Reshaping a nanobody against a Dabb family protein

The starting design is a nanobody (VHH) whose three binding loops sit across a helical stretch and a neighbouring strand of its target, a Dabb family protein from Undibacterium. Every structure and every effect on binding described here is computed, not measured.

Target sequence: MLGHIAAFSHHVLFCLKRPDSSEDRAQLLAALHALAQIEVVRGMHISLPAAPGHDPVVDRNYDLSLLLFFDSIEDEKTYQSHALHQKFIQENAALLGSVRVFDSFSQNSN

Starting nanobody: QVQLVESGGGLVQAGGSLRLSCAASGSISNAVKLGWYRQAPGKQRELVAAIFLGTYIKYADSVKGRFTLSRDNAKNTVYLQMNSLKPEDTAVYYCNVDLGGDYWGQGTQVTVSS

A model of the two together, with the target as the first chain:
Amino acid sequence: MLGHIAAFSHHVLFCLKRPDSSEDRAQLLAALHALAQIEVVRGMHISLPAAPGHDPVVDRNYDLSLLLFFDSIEDEKTYQSHALHQKFIQENAALLGSVRVFDSFSQNSN
Amino acid sequence: QVQLVESGGGLVQAGGSLRLSCAASGSISNAVKLGWYRQAPGKQRELVAAIFLGTYIKYADSVKGRFTLSRDNAKNTVYLQMNSLKPEDTAVYYCNVDLGGDYWGQGTQVTVSS
């Protein structure tokens, strides 16, 4: 559906400290789903690397992906300061080995 | 493997300011934690200030309002601006990065005289 496109996206790729731990992965996944309660989040896609990606251009070097859509960069800042987001960091940062973050403005015409 | 080198420490009168810098040998943009700890003689190392996941900044209560943490990812550098310094801020200050594990600098001495 190519209707209204949110103005701002926040995309985080997470690497776990212990990528072979199914328990750690499940904990992080549940914590990511809880972020949907933050009202400024207009869309959420939580995903794993695609299994059939043999193309070397496809970067599969992460454990979980969080892609969030917002109506503005200001709404993303509201998300970052939200108590649930701070709780997420406080409770889950110890599971993480690294993160990569891609923040983008939409270039689609509405 | 990341090497961290602190600079900007020294001797300063109470009420003065110092700016600490920490240069990393590689990219720190992916780090889970970037910040500063300090250790006074006979005391345990304590958190001074850190950025978690690029957005959540925690300061020790004793430095809030006086110290400001910042970073420049293009230069792989973390900064600590220390204002209104007090003798109790005297310590060795250590840069810390958590990127697949903790990395530490060798420390820089800060001495605040009354």

Residues are numbered sequentially along each chain, not by an antibody scheme. In CDR1, Asn30 makes a backbone hydrogen bond with target Val99, and Val32 nestles against target Ala93, Leu96, Gly97 and Ser98. In CDR2, Phe52, Leu53 and Tyr56 gather around target Ile89. Leu53 also reaches target Leu96 and Val99, Thr55 meets target Gln80, and Tyr56 touches target Gln86 and hydrogen bonds to Gln90. In CDR3, Asp98 forms a salt bridge with target Lys17, Leu99 rests on target Ser98, and Gly100 pairs its backbone with that of target Gly97.

All substitutions are in the nanobody. Each mutant is built from and compared with the working design, the best one so far.

Problem: Predict the direction in which p.Phe52Ile shifts affinity for the target.

Solution: Upward; predicted affinity rises, and the mutant becomes the working design. Isoleucine keeps the hydrophobic contact with target Ile89, and the neighbouring Leu53 gains one with target Ala93. The smaller side chain may let the loop settle closer to the helix in this design.

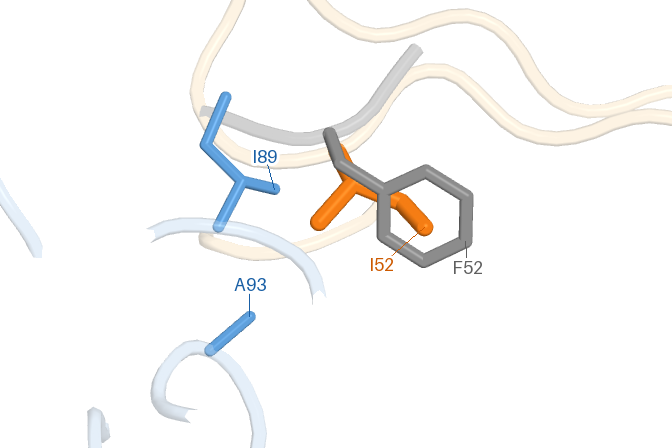
Close-up of p.Phe52Ile with target Ile89 and Ala93, showing the old side chain in gray, the new one in orange and target residues in blue. These views use one predicted model apiece and draw its polar contacts as dashes; the discussion ignores those that don't recur across predictions.

Problem: How does p.Leu53Gly + p.Tyr56Phe look for binding?

Solution: Very poor; modelled binding deteriorates sharply, and the mutant is dropped. It cannot be placed reliably on the target. Glycine removes the side chain that lay against target Ile89, Ala93, Leu96 and Val99, while phenylalanine lacks a hydroxyl to offer target Gln90. Either loss could matter.

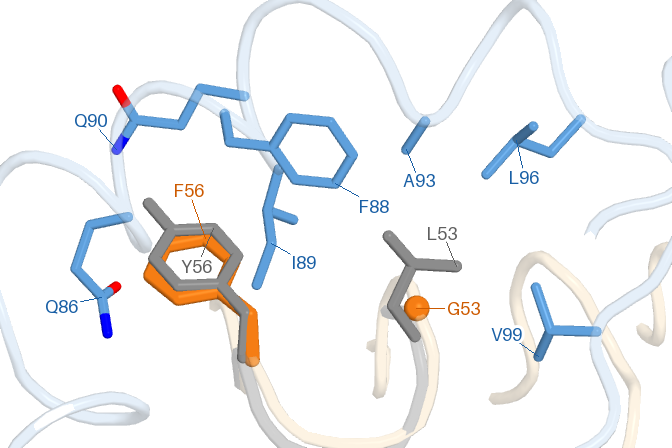
The p.Leu53Gly + p.Tyr56Phe mutant laid onto the earlier pose, with target Gln86, Ile89, Gln90, Ala93, Leu96 and Val99.

Problem: You are deciding whether to order p.Tyr56Thr. Should it bind better or worse than the working design?

Solution: Worse; predicted binding drops, so Tyr56 stays. Tyrosine spans target Gln86, Ile89 and Gln90, and the shorter threonine may be unable to replace it in this setting. The mutant's position is too uncertain to confirm that.

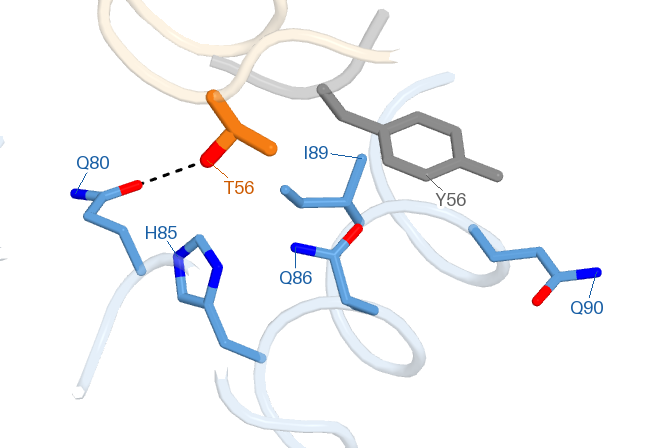
Close-up of p.Tyr56Thr with target His85, Gln86, Ile89 and Gln90.

Problem: Does p.Asn30Arg + p.Val32Leu + p.Tyr56Phe improve binding, or is it a liability?

Solution: It is a severe predicted liability and is discarded. No dependable complex emerges. Two residues lying against the target strand, Asn30 and Val32, become bulkier, and position 56 loses its hydroxyl. Crowding at the strand is plausible, but no single substitution can be blamed.

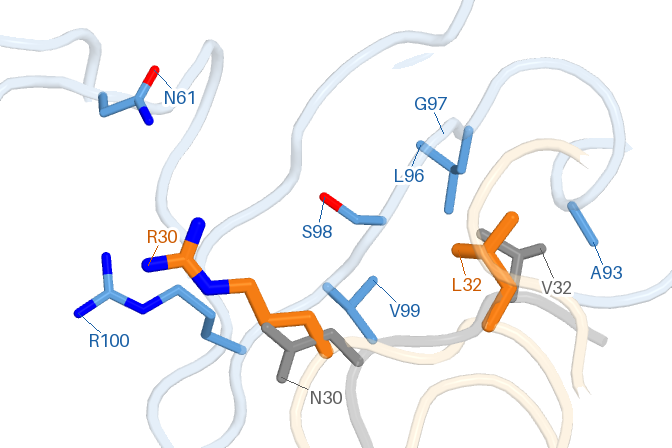
Close-up of p.Asn30Arg + p.Val32Leu with target Ala93, Leu96, Gly97, Ser98 and Val99.

Problem: Which way does p.Tyr56Gly move affinity?

Solution: Downward; affinity is expected to fall steeply, and the working design stands. The binding mode becomes uncertain. Glycine offers no side chain to target Gln86, Ile89 or Gln90, and its flexibility may also loosen CDR2.

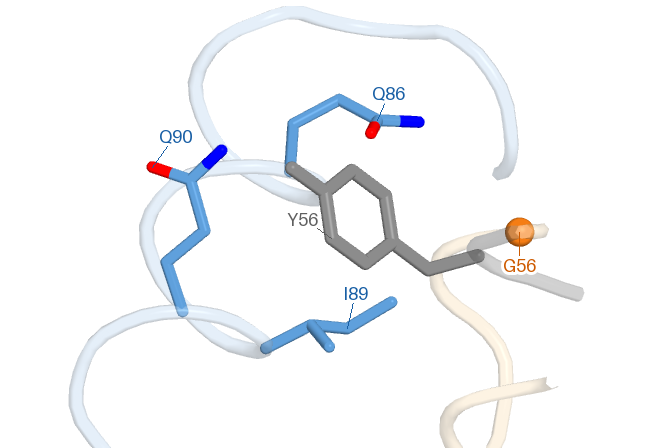
The p.Tyr56Gly mutant laid onto the earlier pose, with target Gln86, Ile89 and Gln90.

Problem: How does p.Leu34Val + p.Gly100Tyr look for binding?

Solution: Promising; computed binding improves, and both substitutions are carried forward. Tyr100 keeps the backbone hydrogen bond to target Gly97 and adds packing against target Lys17, Gly97 and Ser98. An aromatic ring suits the hydrocarbon stem of a lysine and the exposed backbone of a glycine. The gain comes even though Leu53 lets go of target Ala93 and Tyr56 of target Gln90. Position 34 has no lasting target contact before or after, though an indirect contribution remains possible.

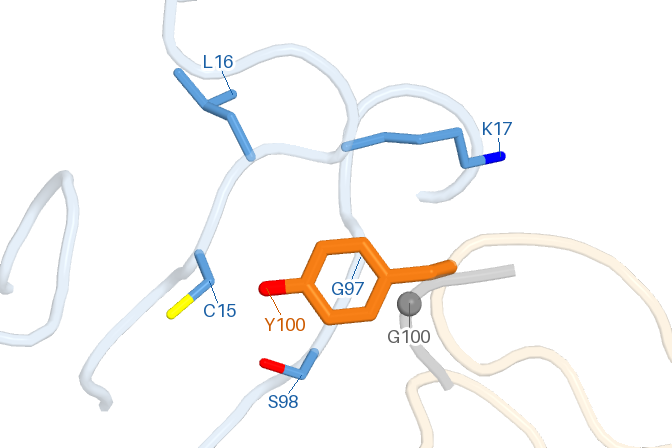
Close-up of p.Gly100Tyr with target Cys15, Leu16, Lys17, Gly97 and Ser98.

Problem: Before ordering p.Tyr56His + p.Tyr100Leu, would you expect better or worse binding?

Solution: Worse; modelled binding drops, and both tyrosines stay. His56 preserves what Tyr56 now does, hydrogen bonding to target Gln86 and lying against Gln86 and Ile89. Leu100 holds on to target Gly97 but loses Lys17 and Ser98. That lost packing is the more visible cost, and a salt bridge gained between Asp98 and target Lys17 apparently does not compensate.

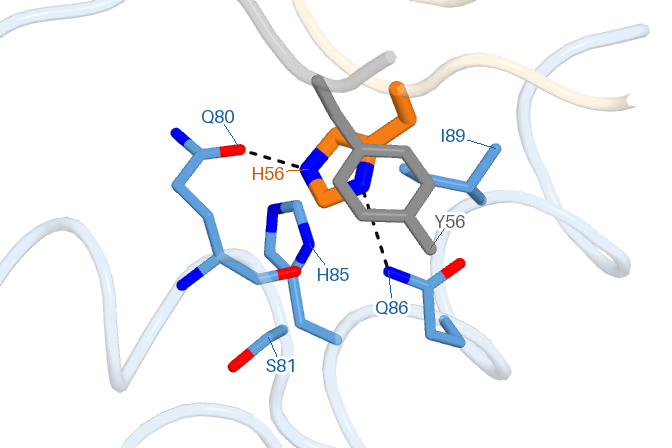
Close-up of p.Tyr56His with target Gln80, His85, Gln86 and Ile89.

Problem: Is p.Ile52Phe + p.Leu99Arg + p.Tyr100Gly an improvement or a liability?

Solution: It is a major liability for predicted binding and is set aside. The mutant finds no trustworthy placement. Besides restoring Phe52, it removes the Tyr100 ring and replaces the leucine on target Ser98 with a positive charge, possibly unwelcome near target Lys17. These effects cannot be separated.

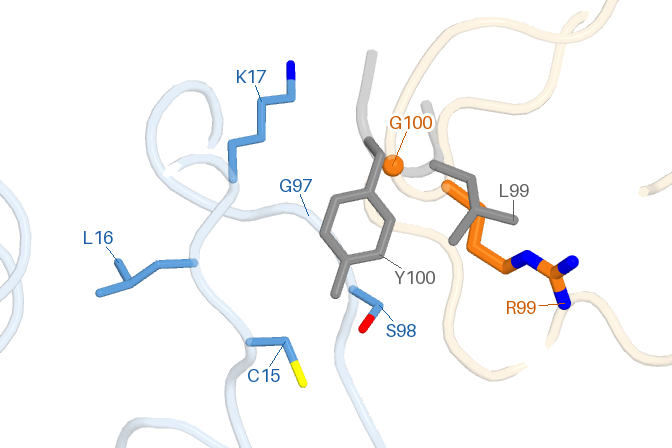
Close-up of p.Leu99Arg + p.Tyr100Gly with target Lys17, Gly97 and Ser98.

Problem: Predict how p.Leu53Val + p.Tyr56Leu shifts affinity.

Solution: Far downward in the prediction, so neither substitution is kept. The new contacts cannot be assigned reliably. Leu53 currently reaches target Phe88, Ile89 and Leu96, which valine may be too short to do, and a leucine side chain at 56 cannot hydrogen bond to target Gln86. Being hydrophobic does not seem to be enough.

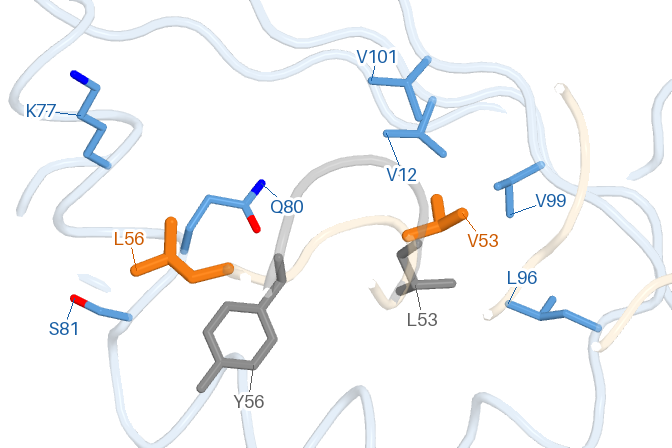
The p.Leu53Val + p.Tyr56Leu mutant laid onto the earlier pose, with target Val12, Gln80, Leu96, Val99 and Val101.

Problem: What is the outlook for binding with p.Ile52Phe + p.Asp98Ala?

Solution: Promising; predicted binding improves, and this becomes the working design. Phe52 touches target Ile89 just as isoleucine does. Asp98 by now only grazes target Lys17 and Gly97, and Ala98 only grazes Gly97, so the contacts do not explain the gain. Since isoleucine was preferred at 52 earlier, shedding a poorly paired charge at 98 is a reasonable but untested explanation.

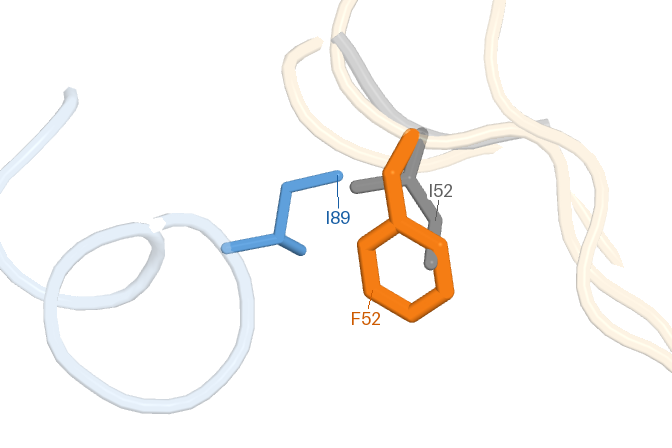
Close-up of p.Ile52Phe with target Ile89.

Problem: You could order p.Val32Pro + p.Leu53Ala + p.Thr55Trp. Should it bind better or worse?

Solution: Much worse by computation, and the working design is unchanged. No clear binding mode is found. Proline constrains the backbone where Val32 meets the target strand, alanine cuts back the side chain on target Phe88 and Ile89, and bulky tryptophan replaces a threonine hydrogen bonded to target Gln80. Any of these could be costly.

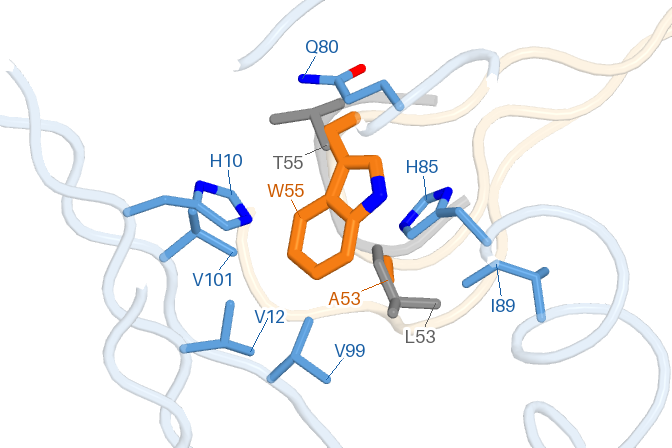
Close-up of p.Leu53Ala + p.Thr55Trp with target His10, Gln80, His85, Ile89 and Val101.

Problem: Does p.Ser29Arg + p.Tyr56Thr + p.Gly101Asp improve binding, or is it a liability?

Solution: It improves predicted binding, and all three substitutions are adopted. Thr56 gives up target Gln86 but sits against target His85 and Ile89, where its methyl group may fit well. Ser29 only brushes target Val99, and Arg29, Gly101 and Asp101 make no consistent target contact. Threonine at 56 was unfavourable alone in an earlier design, so its value probably depends on the surrounding sequence, or its companions outweigh its cost.

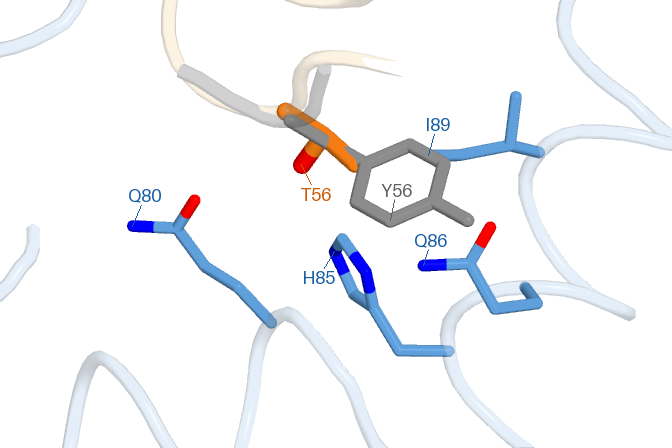
Close-up of p.Tyr56Thr with target Gln80, His85, Gln86 and Ile89.

Problem: In which direction does p.Ala31Tyr + p.Leu53Thr shift affinity?

Solution: Downward; expected affinity drops greatly, and the pair is rejected. The complex is too uncertain to read. Tyrosine adds bulk where Ala31 just skims target Val99, while threonine offers a shorter, more polar side chain to target Phe88 and Ile89. Suspicion again falls on losing Leu53, though that change is not isolated.

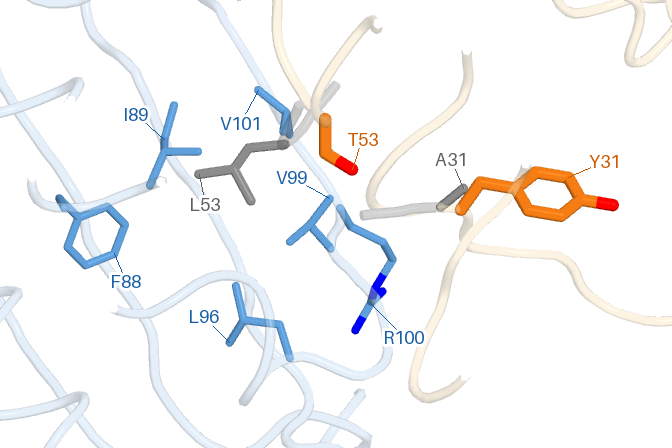
The p.Ala31Tyr + p.Leu53Thr mutant laid onto the earlier pose, with target Phe88, Ile89, Leu96 and Val99.

Problem: How does p.Val32Ser + p.Thr55Val + p.Tyr100Leu look for binding?

Solution: Very poor; computed binding deteriorates heavily, and nothing is carried forward. The mutant has no well-defined placement. Serine puts a hydroxyl where valine meets target Ala93 and Leu96, and leucine removes the ring beside target Lys17. Thr55 now makes only glancing contact, so its replacement seems the least likely cause.

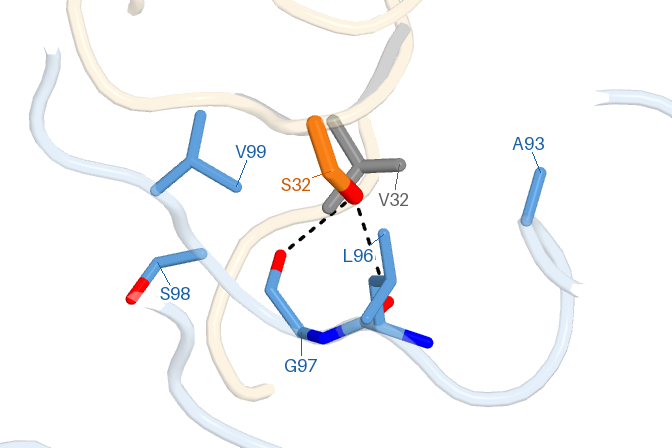
Close-up of p.Val32Ser with target Ala93, Leu96, Gly97, Ser98 and Val99.

Problem: If you order p.Thr56Glu + p.Tyr100Glu, should you expect better or worse binding?

Solution: Far worse; predicted binding plunges, and the working design stays. Glu56 trades packing against target His85 and Ile89 for hydrogen bonds to His85 and Gln86. Glu100 retains only the backbone bond to target Gly97, and Leu99 loses target Ser98. Carboxylates are costly to take out of water, and the new hydrogen bonds probably cannot repay both that cost and the lost packing.

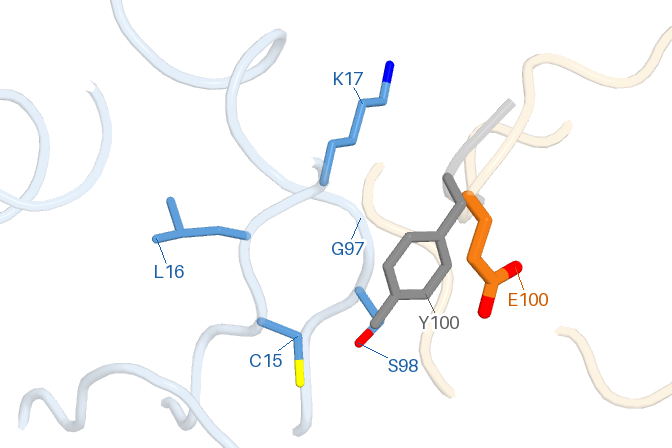
Close-up of p.Tyr100Glu with target Lys17, Gly97 and Ser98.

Problem: Does p.Phe52Trp help binding, or is it a liability?

Solution: Neither; it is about neutral in the prediction, so Phe52 stays. Tryptophan keeps target Ile89 and reaches target Ala93, but Val32 loses its own contact with that alanine. The larger ring appears simply to take over a neighbour's job.

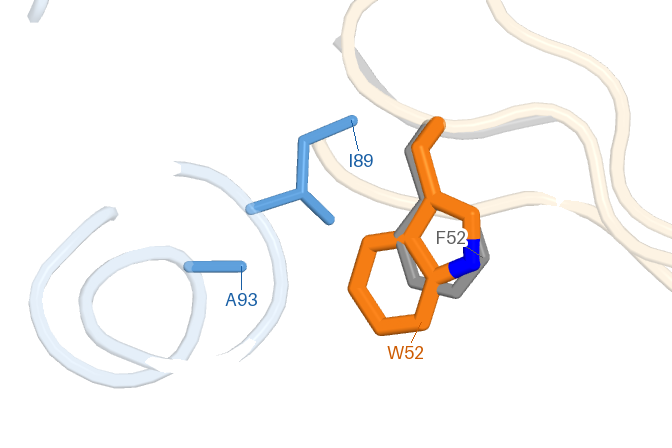
Close-up of p.Phe52Trp with target Ile89 and Ala93.

Problem: Predict the direction in which p.Leu53Tyr shifts affinity.

Solution: Downward; modelled affinity falls sharply, and Leu53 is retained. Tyrosine keeps target Phe88 and Ile89, adds Ala93 and Leu96, and even hydrogen bonds to the Ala93 backbone. These contacts do not explain the result. With smaller replacements also appearing only in poor mutants, leucine's particular shape may be what this site needs.

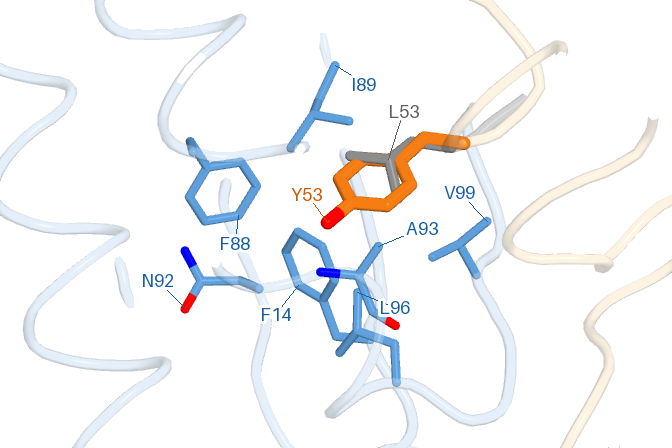
Close-up of p.Leu53Tyr with target Phe88, Ile89, Ala93 and Leu96.

Problem: How does binding look with p.Arg29Tyr + p.Val32Ile?

Solution: Poor; predicted binding deteriorates, and the mutant is left behind. Neither residue at 29 engages the target steadily. Ile32 keeps target Leu96, Gly97 and Ser98 but exchanges Ala93 for Val99. Its extra carbon may disturb a close fit, although an indirect effect from position 29 is possible.

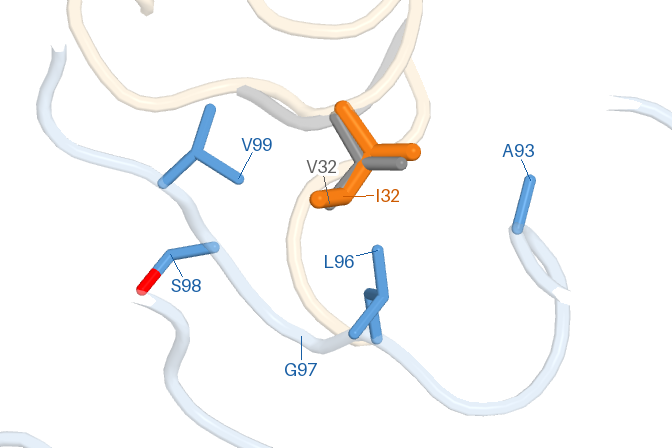
Close-up of p.Val32Ile with target Ala93, Leu96, Gly97, Ser98 and Val99.

Problem: You are considering an order for p.Tyr100Arg. Should it bind better or worse than the working design?

Solution: Worse; computed binding drops, and Tyr100 stays. Arginine keeps the backbone hydrogen bond to target Gly97 but loses the packing against target Lys17, Gly97 and Ser98, and it may also repel the lysine. This single substitution supports the idea that the ring itself contributes.

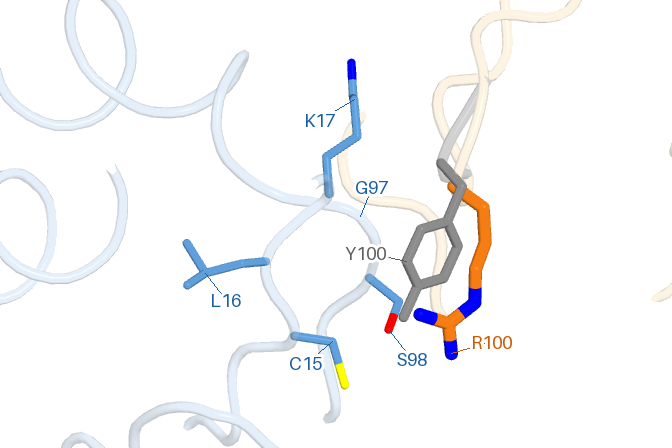
Close-up of p.Tyr100Arg with target Lys17, Gly97 and Ser98.

The best design overall is the starting nanobody with p.Ser29Arg + p.Leu34Val + p.Tyr56Thr + p.Asp98Ala + p.Gly100Tyr + p.Gly101Asp, position 52 having returned to phenylalanine. It is predicted to bind far better than the start, and its interface is modelled with confidence.

Final nanobody: QVQLVESGGGLVQAGGSLRLSCAASGSIRNAVKVGWYRQAPGKQRELVAAIFLGTTIKYADSVKGRFTLSRDNAKNTVYLQMNSLKPEDTAVYYCNVALYDDYWGQGTQVTVSS

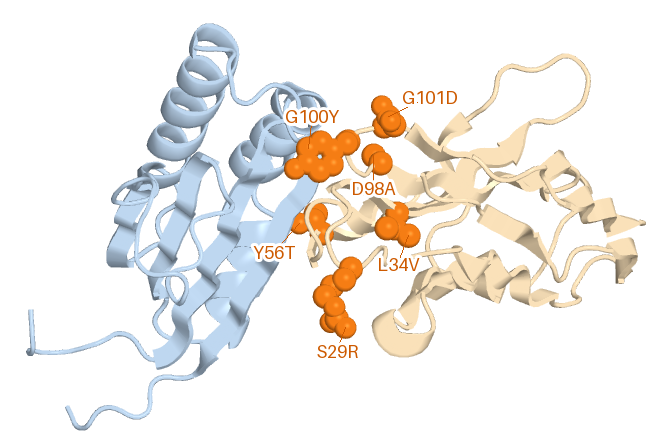
The whole final complex, with the target in pale blue, the nanobody in pale orange and side chains that differ from the start as orange spheres.

The predictions favor a binder that holds the target strand through backbone hydrogen bonds, from Asn30 to target Val99 and from Tyr100 to target Gly97, and surrounds them with well-fitted packing. That means a compact valine at 32 against target Ala93 and Leu96, leucine at 99 on target Ser98, and tyrosine at 100 beside target Lys17. On the helix, they favor leucine at 53 against target Phe88 and Ile89, and a hydrophobic residue at 52, where size is more forgiving. Position 56 does best with a side chain that rests on target Ile89, tyrosine or threonine depending on the rest of the sequence. A salt bridge to target Lys17 appears dispensable.

The predictions discourage replacing Leu53 or Val32, putting glycine at 56, and exchanging packing residues for charged ones at 56, 99 or 100, though much of that evidence comes from combined substitutions. Added bulk and extra hydrogen bonds do not by themselves bring better predicted binding to this surface.